The target is a cupin domain-containing protein from the TACK group of archaea.

Target sequence: MQVEKLFSSDKSIVLLNSNDRRIGIVLLKPGENVGFHGEGAFEEKLYILRGRGKVIIGDVEREFDEGEIVQINSCKHDVINCGNDILIYVYDCKVKH

Starting nanobody, numbered sequentially along the chain: EVQLLESGGGLVQPGGSLRLSCAASGRLFSNAVRAWFRQAPGKERELVSEITNVGITNYADSVKGRFTISRDNSKNTLYLQMNSLKPEDTAVYYCNANEGIGSSSIDYWGQGTLVTVSS

In silico complex, binder last:
Amino acid sequence: MQVEKLFSSDKSIVLLNSNDRRIGIVLLKPGENVGFHGEGAFEEKLYILRGRGKVIIGDVEREFDEGEIVQINSCKHDVINCGNDILIYVYDCKVKH
Amino acid sequence: EVQLLESGGGLVQPGGSLRLSCAASGRLFSNAVRAWFRQAPGKERELVSEITNVGITNYADSVKGRFTISRDNSKNTLYLQMNSLKPEDTAVYYCNANEGIGSSSIDYWGQGTLVTVSS
């Protein structure tokens, strides 16, 4: 049996990384954001495990809460913790080549 | 700037072993996925093995059971233990680090180290 730490000094970890799929966990402190990302063709789901925040796509913002699933397809976007508690979500990104 | 430097390549007989090392310099984040790729003459570069920041590993079918990837975060170094080497393992081996989140990432590559398996 092997026990590992999920987080060390960074705000994300990677659970699966392959040519066509990346799955990971993100932790954002209040007011933190990931930064705009989302190159190429992909389908991505964010599973919101704790906290609340918003997704920004161009000029459009969309709020999300704990327990929701956010679908993001092939667009640059940012994710921001706009709440007062930590935001934890799992992302499952299917990359299209 | 992140720089990756491989070492440990060389000439070895079939059935032999080699241990490759890849030292990283610069500000490589601990969440980077680390990997070894190889490219044989006339072939495309292929994934040999990878290891996530939480120790989840993946191996190409052709090396499973013979190669072992590991990382030493205190030395910022990636290793590949290659046992039971075969002539078809002859290639230039490249160290890779992938920093990213979701669909976004940055790849860093080493210059490569040659492994020749020949009698």
């Amino acid at each position: 049996m092997q026990v590992e730490k999920l987080f060390s000094s960074d705000k994300s970890i990677v659970l699966l990384n392959s040519n066509d799929r990346r799955i990971g966990i993100v932790l954002l402190k209040p007011g933190e954001n990931v930064g705009f990302h989302g190159e190429g063709a992909f389908e991505e789901k964010l599973y919101i495990l704790r906290g609340r925040g918003k997704v920004i796509i161009g000029d459009v913002e969309r709020e999300f809460d704990e327990g929701e699933i956010v679908q993001i397809n092939s667009c640059k976007h940012d994710v921001i913790n706009c709440g007062n508690d930590i935001l934890i979500y799992v992302y499952d990104c299917k990359v299209k080549h | 700037e992140v720089q990756l430097l491989e070492s440990g390549g060389g000439l070895v007989q079939p059935g032999g072993s080699l241990r490759l090392s890849c030292a990283a310099s610069g500000r490589l984040f601990s969440n980077a996925v680390r990997a070894w790729f190889r490219q044989a003459p006339g072939k495309e570069r292929e994934l040999v093995s990878e290891i996530t920041n939480v120790g989840i590993t993946n191996y190409a079918d052709s090396v499973k059971g013979r190669f072992t990837i590991s990382r030493d975060n205190s030395k910022n170094t990636l290793y590949l233990q290659m046992n039971s080497l075969k002539p078809e393992d002859t290639a230039v081996y490249y160290c890779n680090a992938n920093e990213g989140i979701g669909s976004s990432s940055i790849d860093y590559w080493g210059q490569g180290t040659l492994v020749t398996v020949s009698s």

All structures and outcomes here are computed predictions, judged at the binding interface, and none has been measured.

Is arginine in place of the binder's Ile101, in CDR3, likely to strengthen binding? The starting design serves as the reference, the best design so far, and it has no reliable pose from which to read contacts. No, the swap probably weakens binding. The candidate also lacks a dependable pose, so contacts cannot say why.

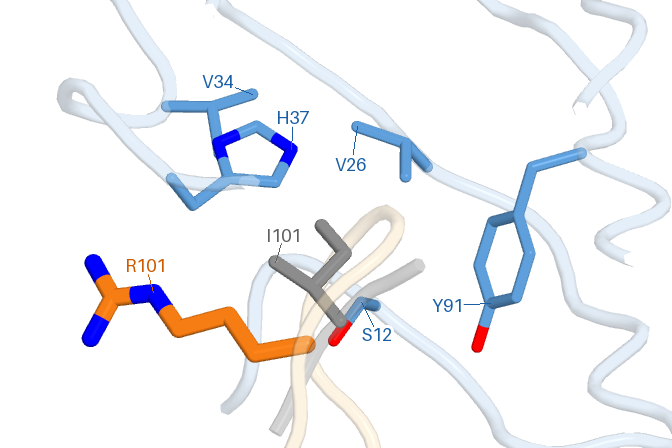
Arginine in place of Ile101 near target Val26, Val34 and Tyr91, with the old side chain gray, the new one orange and target residues blue. The close-ups each come from a single predicted structure, whose polar contacts are dashed; the discussion ignores those that don't recur across predictions.

Does arginine in place of the neighboring Gly102, whose contacts are equally unknown, make a stronger or a weaker predicted binder? A weaker one. Its placement remains uncertain, and the swap is dropped.

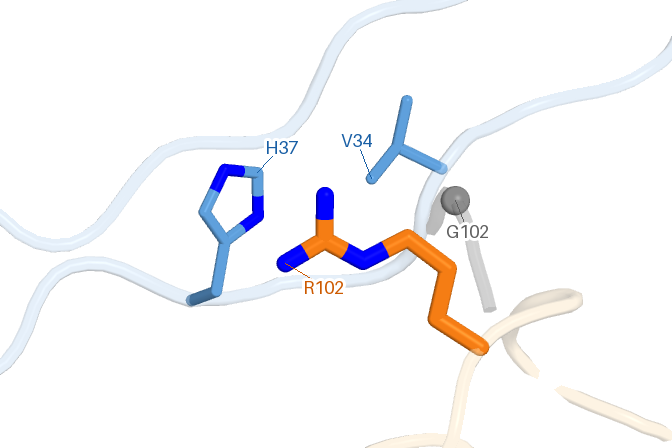
Arginine in place of Gly102 near target Val34 and His37, with the old binder laid onto the new pose.

What is the expected effect of tryptophan in place of Asn53 in CDR2, together with arginine in place of Gly100 in CDR3? Neither old residue has a known partner. Predicted binding is reduced. No trustworthy pose emerges, and the two swaps cannot be judged separately.

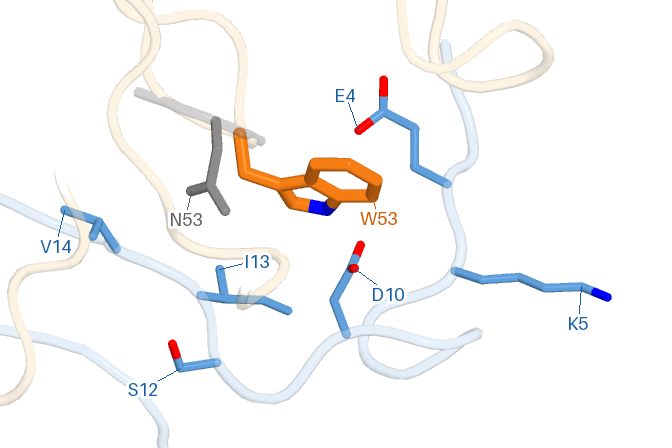
Tryptophan in place of Asn53, with target Ser12, Ile13 and Val14.

Are phenylalanine in place of Asn98, tyrosine in place of Ile101 and histidine in place of Ser103 likely to help? All three CDR3 sites still lack defined contacts. No, they probably weaken binding. The added rings bring no settled pose to explain the result.

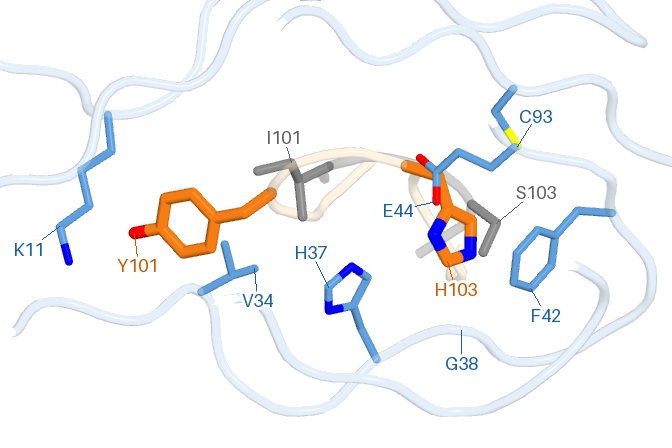
Histidine in place of Ser103 and tyrosine in place of Ile101, with target Val34, His37 and Phe42.

Is a candidate with leucine in place of Ile101 and serine in place of Gly102 predicted to be stronger or weaker than the still unplaced reference? Weaker. These modest swaps leave the pose unresolved, and the starting design stays the reference.

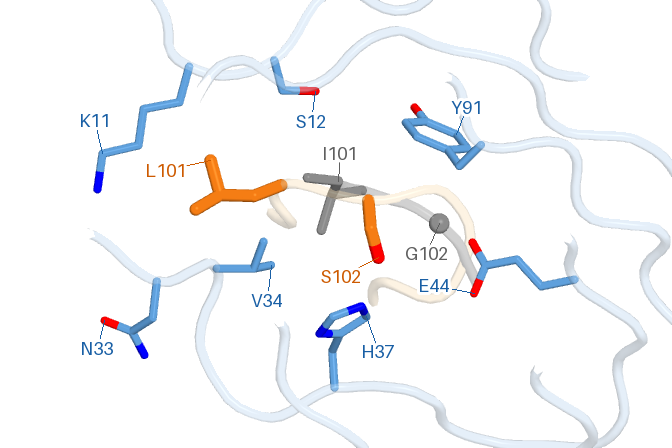
Leucine in place of Ile101 and serine in place of Gly102, with target Val34, His37 and Tyr91.

What follows from isoleucine in place of Val54 in CDR2, with glutamate in place of Gly102 and arginine in place of Ser104 in CDR3? Again, the old residues have no established contacts. Predicted binding is enhanced, and all three swaps enter the reference.

A credible pose now appears. Glu102 hydrogen-bonds to the target's His37, His77 and Tyr89, while its backbone bonds to Arg22 and Tyr91. Arg104 rests against target His37 and bonds to Arg22 through its backbone, and Ile54 only brushes target Ile13 and Leu15. Glutamate plausibly suits this cluster of hydrogen-bond donors despite the like charge of target Glu44 close by, though this candidate alone cannot apportion credit.

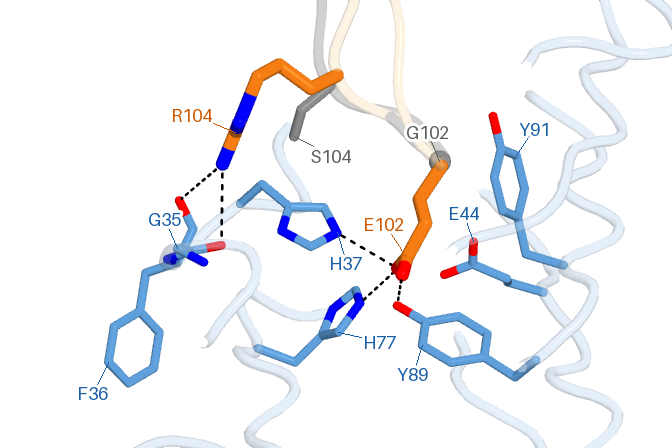
Glutamate in place of Gly102 and arginine in place of Ser104, with target His37, Glu44, His77, Tyr89 and Tyr91.

Are leucine in place of Ile54 and threonine in place of Ser103 likely to strengthen binding? Ile54 grazes target Ile13 and Leu15, and Ser103 lies against target Phe42. No, they probably weaken it greatly. The pose is no longer reliable. Threonine's extra methyl group may crowd the loop against Phe42, but the leucine could also be responsible.

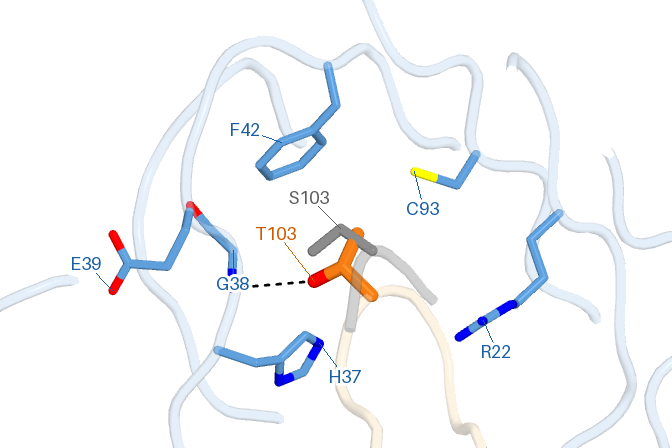
Threonine in place of Ser103, with target His37, Glu39 and Phe42.

Does phenylalanine in place of Glu102, which hydrogen-bonds to target His37, His77 and Tyr89, give a stronger or a weaker binder? A much weaker one, by prediction, with no dependable pose. The ring removes the charge clash with target Glu44, but it is bulkier and cannot make the carboxylate's hydrogen bonds. This lone swap suggests that the glutamate anchors the interface.

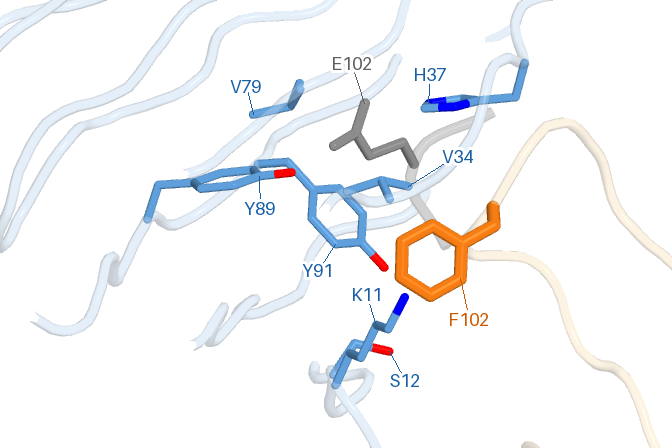
Phenylalanine in place of Glu102 near target His37, Tyr89 and Tyr91, with the candidate laid onto the earlier design's pose.

How does binding respond to phenylalanine in place of Ile56 in CDR2 and asparagine in place of Arg104? Ile56 sits against target Leu15, while Arg104 touches target His37 and bonds through its backbone to Arg22. Predicted binding is reduced.

Asn104 keeps those contacts and adds a hydrogen bond to the backbone of target Gly38. Phe56, however, leaves Leu15 for target Gln2 and Glu4. Binder Asn53 and Thr57 gain hydrogen bonds, while binder Asn31 loses one to target Ser12. Giving up a hydrophobic partner for polar ones may be the cost, although neither swap is tested alone.

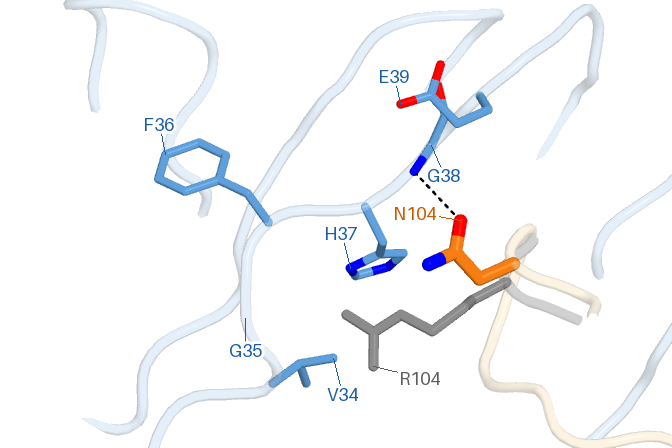
Asparagine in place of Arg104, with target His37 and Gly38.

Are proline in place of Phe29 in CDR1 and leucine in place of Gly100 likely to improve binding? Phe29 leans on target Asp10, and Gly100 lightly touches target Ser12, Val14, Arg22 and Tyr91. No, they probably weaken it sharply, and the pose becomes uncertain. Proline restricts the backbone and leucine demands room that glycine does not, so either could distort its loop.

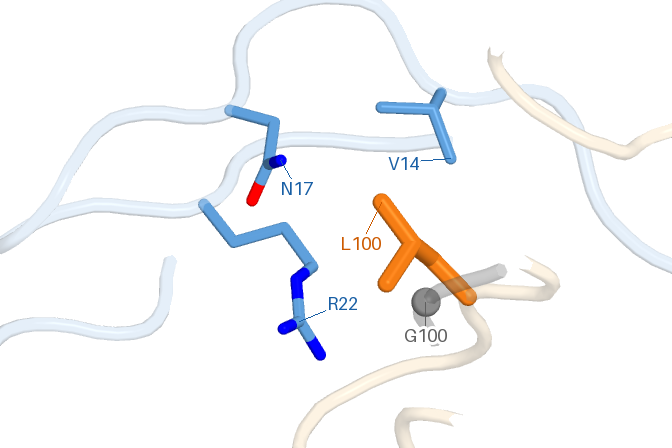
Leucine in place of Gly100, with target Val14, Asn17 and Arg22.

Is the binder expected to be stronger or weaker with glutamine in place of Glu50, a CDR2 residue in faint contact with target Asn17? Stronger, and the swap is carried forward. Gln50 hydrogen-bonds to the backbone of Asn17. An amide can donate a hydrogen bond where a charged carboxylate cannot, and it costs less to shield from water, which probably explains the gain.

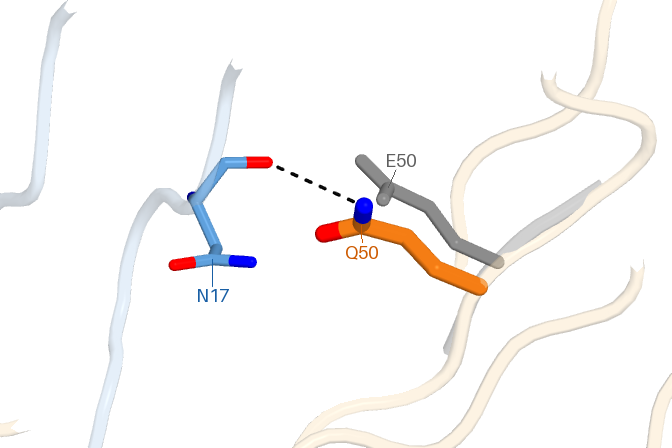
Glutamine in place of Glu50, with target Asn17.

What comes of isoleucine in place of Thr52 in CDR2, histidine in place of Ser103 and aspartate in place of Ser105 in CDR3? The old residues respectively touch target Val14, touch Phe42 and hydrogen-bond to Arg22. Predicted binding is greatly reduced.

Ile52 extends its contact to target Leu15, and His103 reaches target His37, Gly38 and Cys93 and bonds to Glu44. Yet Asp105 forms no salt bridge with Arg22 and merely skims His37, and the backbones of binder Glu102 and Arg104 also lose Arg22. Although the backbone of binder Gly100 picks it up, the loop's rearranged hold on this arginine seems to outweigh the added packing.

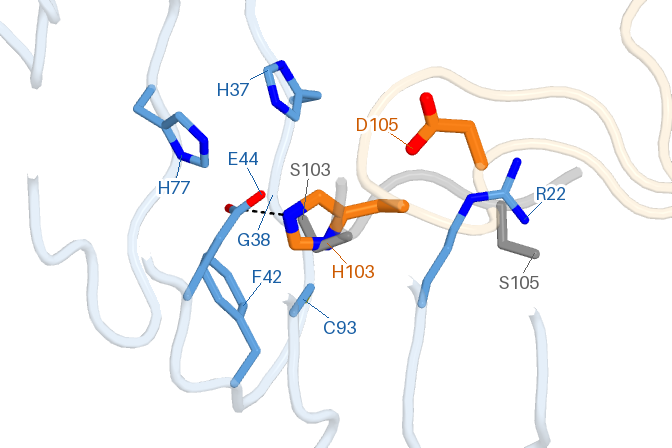
Histidine in place of Ser103 and aspartate in place of Ser105, with target Arg22, His37, Phe42 and Glu44.

Are arginine in place of Phe29 and phenylalanine in place of Ile101 likely to strengthen binding? In the current reference, Phe29 has no consistent partner, and Ile101 packs against target Ser12, Val26 and Val34. Yes, likely, and both are kept.

Arg29 forms a salt bridge with target Asp10. Phe101 retains the isoleucine's contacts and also reaches target His37 and Tyr91, while binder Glu102 loses its bond to Tyr89 and comes to touch Cys93. Both the charge pairing and the fuller hydrophobic packing could contribute.

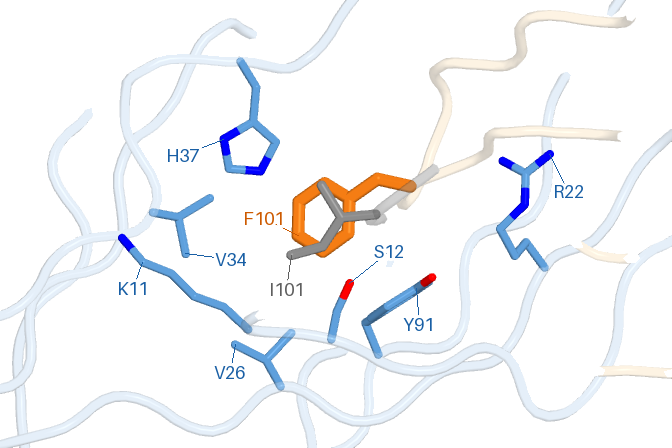
Phenylalanine in place of Ile101, with target Ser12, Val26, Val34, His37 and Tyr91.

Do glutamine in place of Asn31 in CDR1, methionine in place of Asn98 and serine in place of Gly100 make a stronger or a weaker binder? Asn31 touches target Asp10 and hydrogen-bonds to both the side chain and backbone of Ser12. Asn98 bonds to target Arg22, and Gly100 grazes Val14, Arg22 and Tyr91. The prediction is a far weaker one.

Gln31 keeps only the Asp10 contact, and Met98 gives up Arg22 for a slight touch on Asn17. Ser100 bonds to Asn17 and the backbone of binder Ser103 to Arg22, but these apparently fail to replace the asparagines' well-placed bonds.

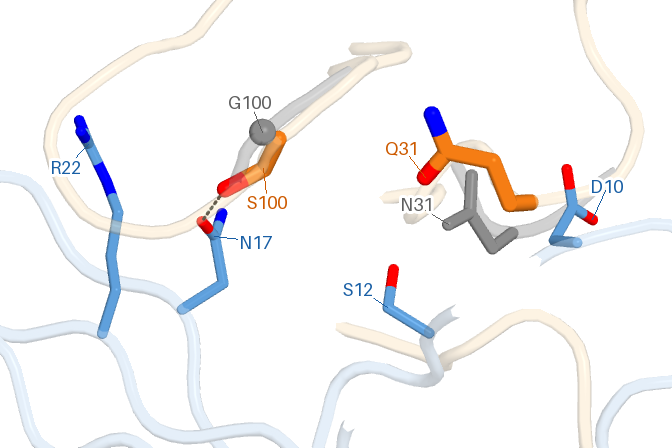
Glutamine in place of Asn31 and serine in place of Gly100, with target Asp10, Ser12, Asn17 and Arg22.

What is the consequence of valine in place of Phe101 and tyrosine in place of Glu102? Phe101 fills the space around target Val26, Val34 and Tyr91, and Glu102 bonds to target His37 and His77. Predicted binding falls steeply, and no reliable pose remains. The likely reason is that valine underfills one site while the other, as with phenylalanine earlier, trades its carboxylate for a bulky ring.

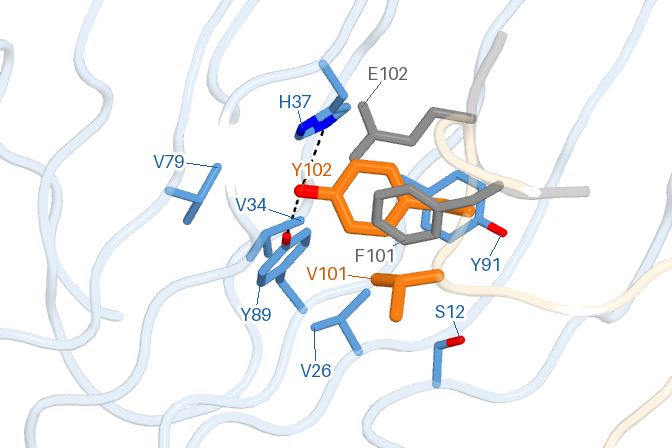
Tyrosine in place of Glu102 and valine in place of Phe101, with target Val26, Val34, His37 and Tyr91.

Are lysines in place of both Arg29 and Ser30 in CDR1 likely to help? Arg29 has its salt bridge to target Asp10, and Ser30 hydrogen-bonds to the same residue. Yes, they likely strengthen binding, and both join the reference.

Lys29 only just reaches Asp10, and Lys30 brushes target Ser8, Ser9 and Asp10. Since specific bonds are lost, the contacts do not explain the gain. Extra positive charge near the aspartate is one possibility.

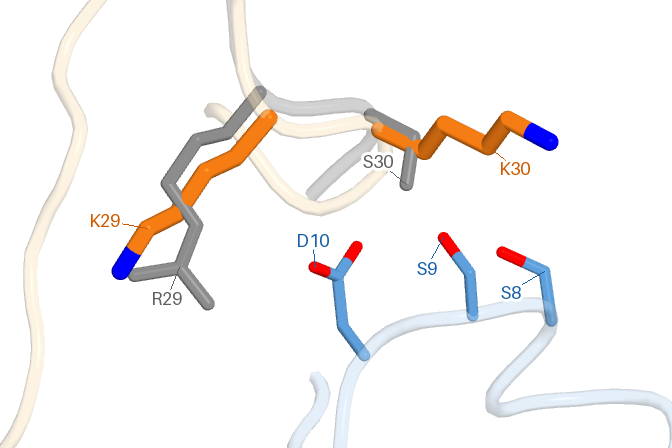
Lysines in place of Arg29 and Ser30, with target Ser8, Ser9 and Asp10.

Is the binder stronger or weaker with serine in place of Arg104, which now contacts the target only through a backbone bond to Arg22? Neither: it is predicted to bind about equally, and the reference keeps its arginine. Ser104 makes the same backbone bond, so the side chain appears to matter little.

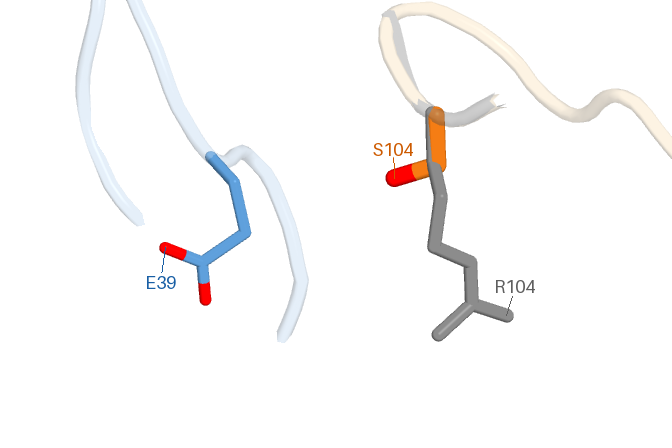
Serine in place of Arg104, with target Glu39.

What does isoleucine in place of Phe101 do to binding? The ring packs against target Ser12, Val26, Val34, His37 and Tyr91. Predicted binding is reduced, so phenylalanine stays.

Ile101 no longer reaches His37 or Tyr91. Binder Glu102 regains bonds to target Tyr89 and Tyr91 but leaves Cys93, and binder Ser103 loses its bond to the backbone of target Glu39. This single swap shows that phenylalanine contributes in its own right, probably by filling the site more completely.

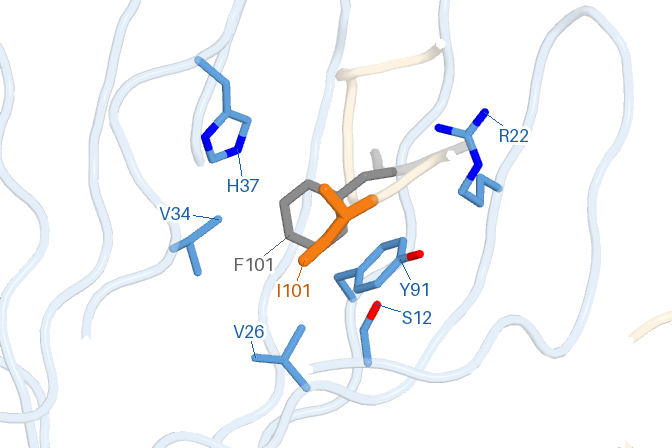
Isoleucine in place of Phe101, with target Val26, Val34, His37 and Tyr91.

The best design overall carries Lys29, Lys30, Gln50, Ile54, Phe101, Glu102 and Arg104. It is predicted to bind far better than the start, with a confidently modelled interface.

Final sequence: EVQLLESGGGLVQPGGSLRLSCAASGRLKKNAVRAWFRQAPGKERELVSQITNIGITNYADSVKGRFTISRDNSKNTLYLQMNSLKPEDTAVYYCNANEGFESRSIDYWGQGTLVTVSS

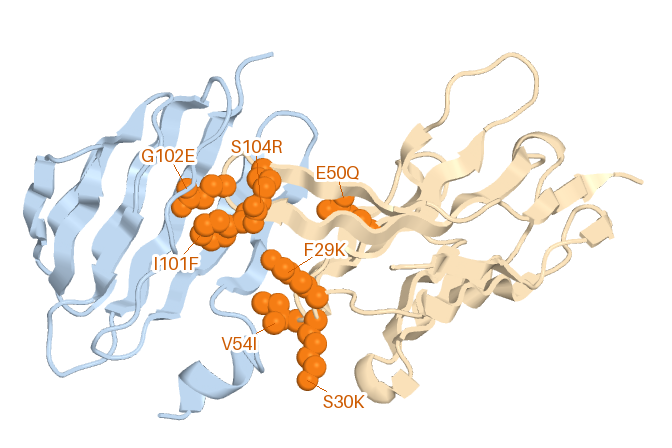
The final complex, with the target pale blue, the binder pale orange and side chains that differ from the start as orange spheres.

The predictions favor a binder anchored by CDR3, with glutamate at 102 bonding to the target's His37 and His77 and phenylalanine at 101 packing among its Val26, Val34 and Tyr91. Target Arg22 is held by binder Asn98, Ser105 and the backbones of 102 and 104, where arginine and serine serve about equally. Small residues, Gly100 and Ser103, seem safest on either side of the anchor, though they were only replaced alongside other swaps.

Around this core, the models favor Asn31 for target Ser12, a neutral amide at 50 for the backbone of target Asn17, and aliphatic residues at 33, 54 and 56 along the target strand from Ile13 to Leu15. Lysines at 29 and 30 near target Asp10 are favored as a pair, for less certain reasons. They disfavor an aromatic ring at 102, a smaller side chain at 101, and combinations that gain contacts at the expense of the existing hydrogen bonds to Arg22 and Ser12.